Researcher: How does a nanobody grip a site where exposed hydrophobic side chains sit among charged ones, across helices and a loop? The target is a DUF4164 family protein from an unclassified Variovorax.

Target sequence: MTQTSTAGSEDATPLEEALAKNVDATEEVRRTADELAIVRAVLDKVPDGAPPEDIELAAERAEELEGGLSSAAEKLDEVNDTLAEELKARGTTNG

Starting nanobody: QVQLQESGGGLVQAGGSLRLSCAASGSFKNIILMDWDRQAPGKQRELVATIWSNGATKYADSVKGRFTISRDNAKNTVYLQMNSLKPEDTAVYYCNAVERQEGYRLESYWGQGTQVTVSS

Predicted complex (target, then binder):
Amino acid sequence: MTQTSTAGSEDATPLEEALAKNVDATEEVRRTADELAIVRAVLDKVPDGAPPEDIELAAERAEELEGGLSSAAEKLDEVNDTLAEELKARGTTNG
Amino acid sequence: QVQLQESGGGLVQAGGSLRLSCAASGSFKNIILMDWDRQAPGKQRELVATIWSNGATKYADSVKGRFTISRDNAKNTVYLQMNSLKPEDTAVYYCNAVERQEGYRLESYWGQGTQVTVSS
């Protein structure tokens, strides 16, 4: 039982922060999927005479969305690390 | 924010013609393409015609030579002239616009659809 410190309610901090990061990463993944669907639709509509600039724009956006997914994965890795440390700290080891 | 409103649908006999309109409200400054899609009962939505900002077009094979997509930038409106209509053209027709936002972000806007019914 480690509730004696001023930060004894750290559950409000570590677990709530982990949940907030998870929610944030989930929304980023969802947004990225929605935007990628738009990029795919644009690429499917390319005619022989499509402007080169618009084609490059779709490719650049796809590259940015790939980066967004990598960022979300990093956030989830941080969440997993936080949860693992909280489980260790909260006495899964009182055995 | 862009809102799209389709009009011009209705009932027409096979062999007839219709002209669909899609009027946009808001800014069309950065629209890179606009298209018409259609969805018949029990079928998936399919692309009918696309027009890009440079005027380039693409058509589904099933409508080539019969449909023409065009754009009037002064009126912020895109049109679909449908000639030689067939019963298989019966569907709800949807207007779509893709707008370039800040940087390379893309946004897609859809109208609510207009019914086209071609009777034999």

Modeller: It has to cover nonpolar residues such as the target's Ile38, Val42 and Leu57 without stranding the charges of its Lys45 and Asp54. The target's loop also offers proline rings and exposed backbone. Every structure and outcome here is a computed prediction, with no measurement behind it. Numbering runs sequentially along each chain rather than following an antibody scheme.

Researcher: What does L106I do in the binder's CDR3?

Modeller: It is expected to make little difference, so Leu106 stays. Leucine rests against target Ile38 and Leu57. Isoleucine keeps both and adds Val39, while binder Ala56 meets target Pro47. Either isomer seems to suit this hydrophobic patch.

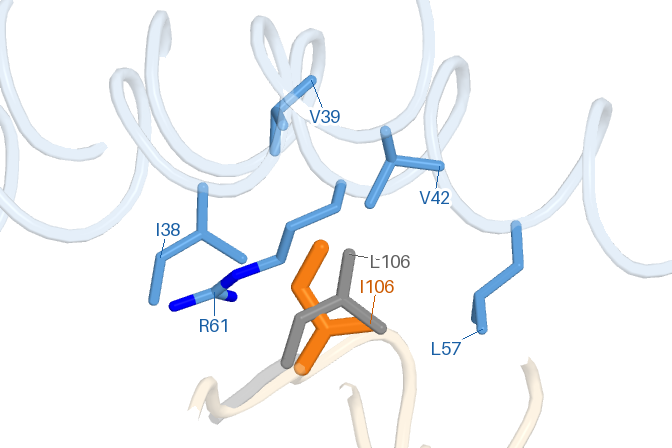
L106I, with the old side chain in gray, the new one in orange, and target Ile38, Val39, Val42, Leu57 and Arg61 in blue. These views use one predicted model apiece and draw its polar contacts as dashes; the discussion ignores those that don't recur across predictions.

Researcher: And L33Y, in CDR1?

Modeller: This is expected to help, and it becomes the working design. Like leucine, tyrosine covers target Val42 and Lys45, but it also hydrogen-bonds to that lysine, which may explain the gain. Other contacts shift too: binder Thr50 and Asn96 loosen from Lys45, Val98 moves from target Val42 to Ile38, and binder Ala56 and Leu106 pick up target Pro47 and Val39, respectively.

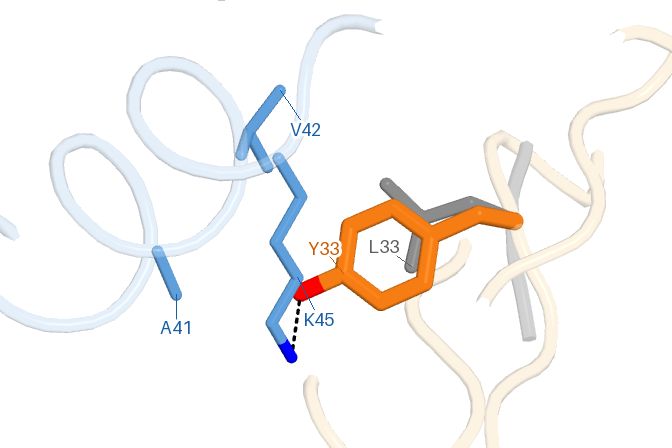
L33Y beside target Ala41, Val42 and Lys45.

Researcher: With Tyr33 in place, what about S53D in CDR2?

Modeller: It is expected to hurt badly. Ser53 hydrogen-bonds to target Asp54, whereas aspartate finds no stable partner, probably because the carboxylates repel. Binder Ile32 also loses target Asp54, and binder Trp52 and Asn54 lose target Ala50 and Gly49, respectively.

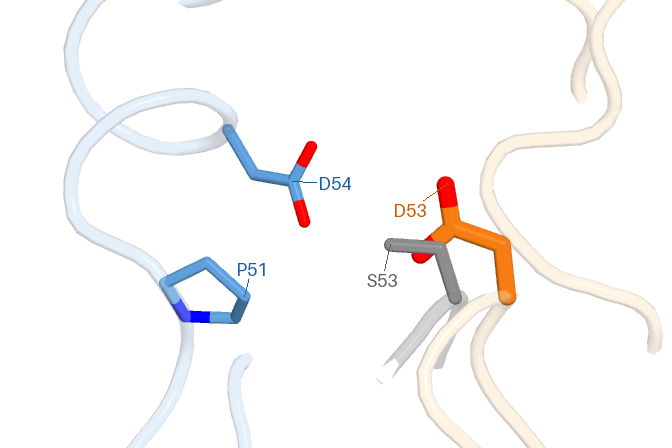
S53D with target Pro51 and Asp54.

Researcher: How does T50I fare, also in CDR2?

Modeller: That edit is expected to hurt a great deal. Threonine only grazes target Lys45. Isoleucine presses against it, and binder Asn96 regains its hydrogen bond there, but binder Ala56 leaves target Pro47 and binder Lys58 loses its hydrogen bond to the target's Asp44 backbone. The extra bulk may displace CDR2.

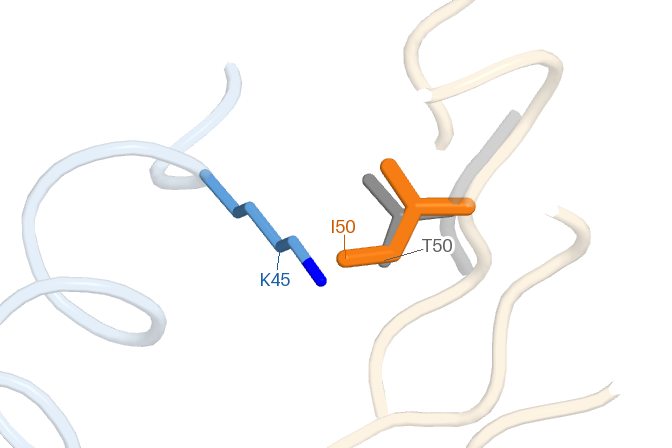
T50I next to target Lys45.

Researcher: What happens with S108K in CDR3?

Modeller: It is expected to hurt. Both side chains touch target Ile38, but lysine brings a positive charge near target Lys45, a likely source of repulsion. The bond from binder Lys58 to target Asp44 disappears as well.

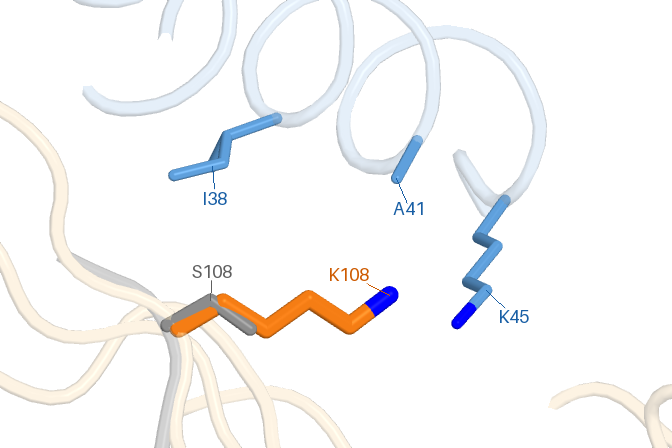
S108K with target Ile38, Ala41 and Lys45.

Researcher: What about K58L, in CDR2?

Modeller: Leucine there is expected to hurt severely. Lys58 lies against target Pro47 and donates a hydrogen bond to the Asp44 backbone, which a leucine side chain cannot do. This design has no reliably predicted placement, so its new contacts are unknown.

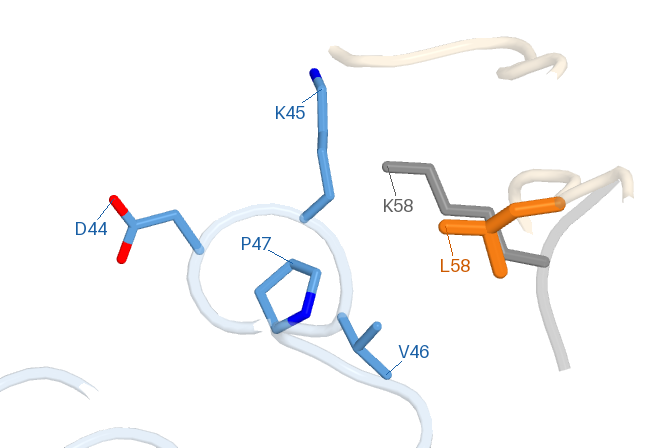
K58L beside target Asp44, Lys45, Val46 and Pro47.

Researcher: And D35P in CDR1?

Modeller: It is expected to hurt greatly. Asp35 forms a salt bridge with target Lys45, and with proline the arrangement of the complex becomes uncertain. Proline removes the charge and constrains the binder's backbone, and either could be responsible.

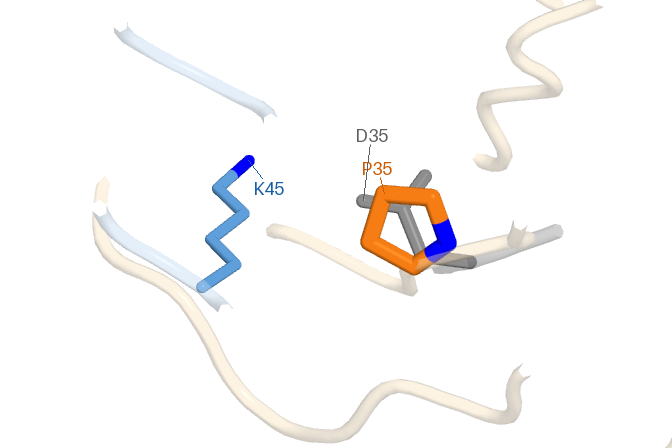
D35P near target Lys45.

Researcher: Back in CDR3, what does S108N do?

Modeller: No real change is expected, and serine stays. Asparagine keeps the contact with target Ile38, while binder Asn96 recovers its bond to target Lys45. Since a somewhat larger neutral residue is tolerated, lysine's trouble here probably comes from its charge or length.

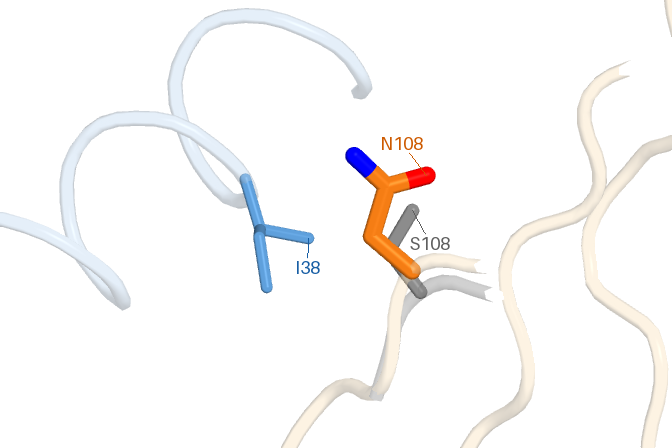
S108N against target Ile38.

Researcher: How about T57M in CDR2?

Modeller: It is expected to neither help nor hurt, and is not carried forward. Threonine and methionine both merely brush target Pro47, so the longer side chain apparently finds nothing more to cover.

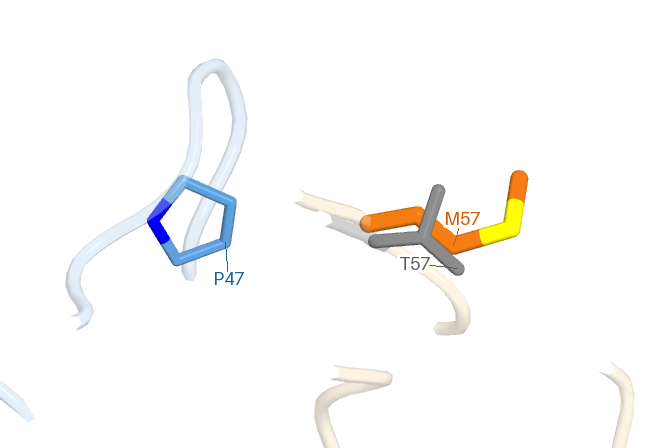
T57M near target Pro47.

Researcher: What comes of I32N in CDR1?

Modeller: This one is expected to hurt substantially. Ile32 sits against target Asp54, and the asparagine design cannot be placed on the target with confidence. A polar residue might seem the natural neighbour for aspartate, but isoleucine's shape may matter more, perhaps by supporting CDR1.

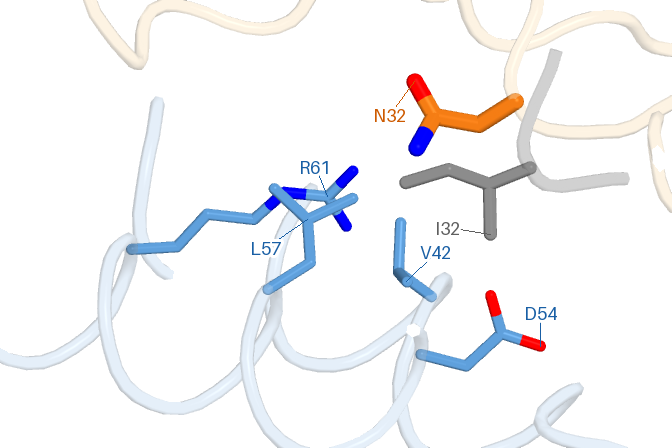
I32N with target Val42, Asp54, Leu57 and Arg61.

Researcher: And N54K, in the binder's CDR2?

Modeller: It is expected to hurt sharply. Binder Asn54 hydrogen-bonds to the backbone of target Gly49 and nestles against Pro51. With lysine, no dependable complex emerges. A long, charged side chain is plausibly a poor substitute for a compact amide so close to the loop.

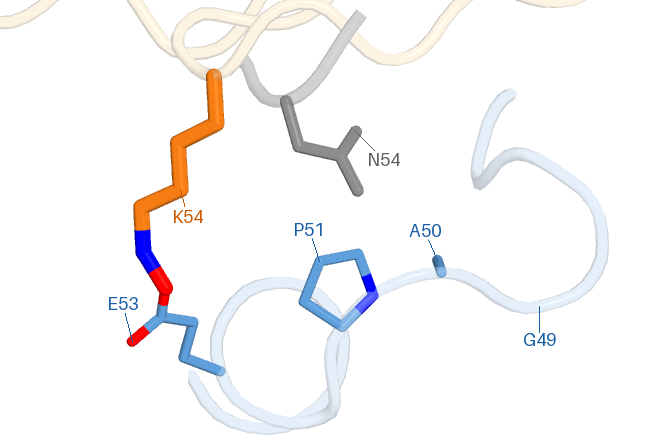
N54K beside target Gly49, Ala50, Pro51 and Glu53.

Researcher: What does A56I do, further along CDR2?

Modeller: The edit is expected to hurt a lot. Alanine and isoleucine both contact target Pro47, but with isoleucine, binder Lys58 loses its bond to the target's Asp44 backbone. As with T50I, added bulk may push a neighbour out of position.

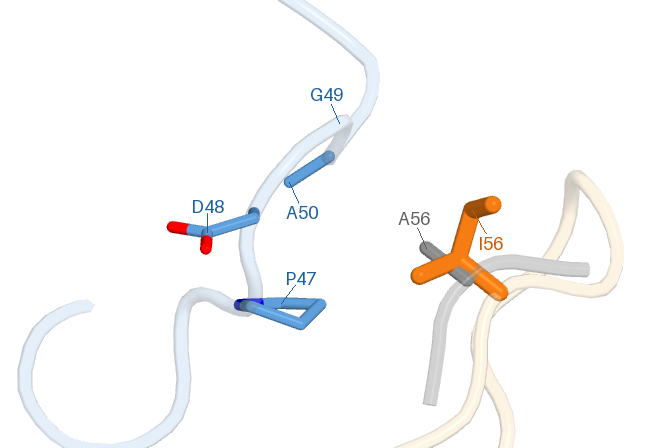
A56I with target Pro47, Asp48, Gly49 and Ala50.

Researcher: Returning to binder Asn54, what about N54D?

Modeller: Aspartate is also expected to hurt badly. The prediction is too uncertain to say what replaces the contacts with target Gly49 and Pro51. Aspartate matches asparagine in size, but it is charged and cannot donate a side-chain hydrogen bond. Together with N54K, this suggests a preference for a short, neutral donor.

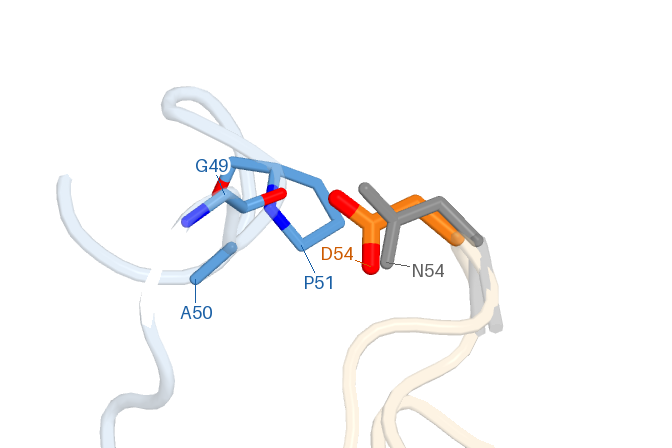
N54D laid onto the earlier design's pose, with target Gly49, Ala50 and Pro51.

Researcher: And K58A, in the same CDR?

Modeller: It is expected to hurt severely. Alanine is too short to reproduce lysine's reach to target Asp44 and Pro47, and no trustworthy placement results. Small and large nonpolar replacements both fare poorly, which points to the missing amino group.

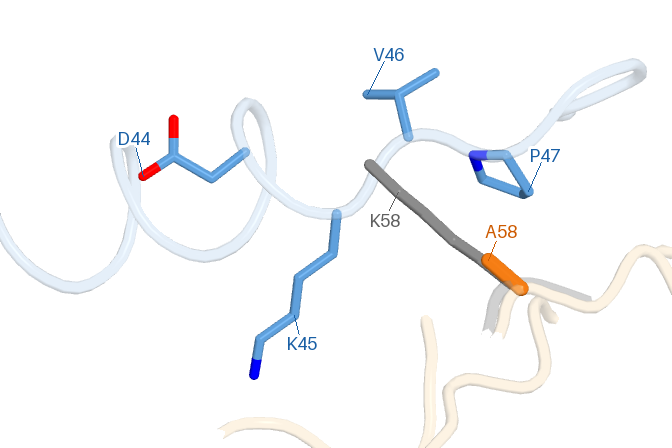
K58A laid onto the earlier design's pose, with target Asp44, Lys45, Val46 and Pro47.

Researcher: What happens with Y104N in CDR3?

Modeller: It is expected to help, and joins L33Y in the working design. Tyrosine contacts target Leu57 and Glu64, while asparagine keeps only Leu57. Meanwhile, the backbone of binder Leu106 gains a hydrogen bond to target Glu35. Removing the ring may let CDR3 settle into a better position.

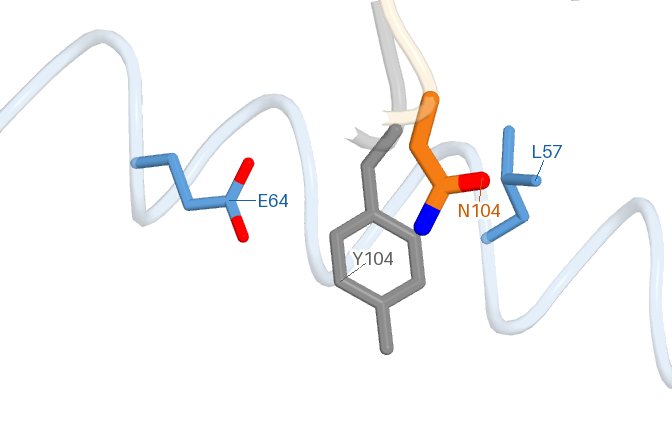
Y104N with target Leu57 and Glu64.

Researcher: And R100K, also in CDR3?

Modeller: The expected effect is negligible, so Arg100 remains. Both residues lean on target Leu57, probably through their long hydrocarbon stems. Binder Asp35 gains packing against target Lys45, without evident benefit.

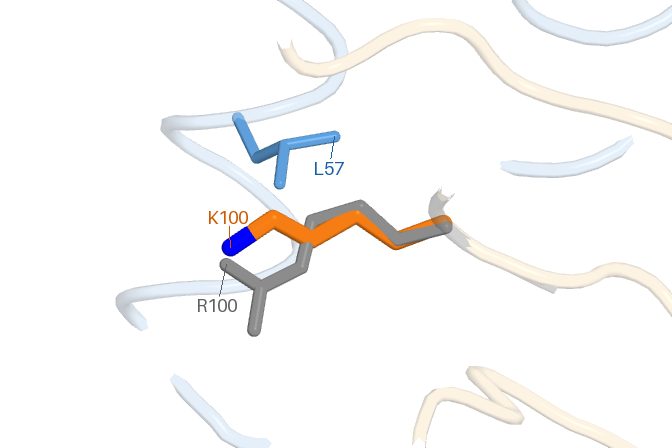
R100K against target Leu57.

Researcher: Which design comes out best overall?

Modeller: The one carrying L33Y and Y104N. It is predicted to be far better than the start, with moderate confidence in its modelled interface.

Its sequence is: QVQLQESGGGLVQAGGSLRLSCAASGSFKNIIYMDWDRQAPGKQRELVATIWSNGATKYADSVKGRFTISRDNAKNTVYLQMNSLKPEDTAVYYCNAVERQEGNRLESYWGQGTQVTVSS

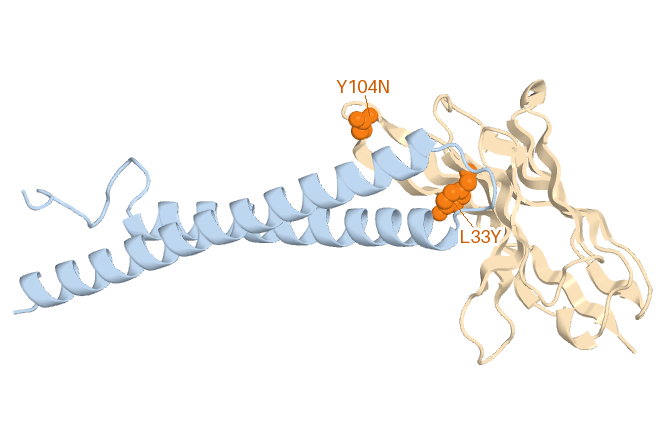
The whole final complex, with the target in pale blue, the binder in pale orange and the side chains that differ from the start as orange spheres.

Researcher: So what does this target want from a binder?

Modeller: The predictions favor surrounding target Lys45 with complementary chemistry: a carboxylate at binder position 35, a tyrosine at 33 that both packs and hydrogen-bonds, and nonpolar cover from binder Leu47 and Trp52, though no edit tests those last two.

Around the target's loop, they favor binder Asn54 and Lys58 as hydrogen-bond partners for the backbone, with the compact Thr50 and Ala56 alongside. Near target Asp54, they prefer binder Ile32 to asparagine and Ser53 to aspartate. Over target Ile38, Val39 and Leu57, they accept either leucine or isoleucine at binder position 106 and prefer asparagine to tyrosine at 104. Binder positions 57, 100 and 108 allow some variation.

On the binder, the predictions argue against like charges near target Lys45 or Asp54, a charged residue at 54, extra bulk at 50 or 56, proline at 35, and nonpolar replacements for Lys58.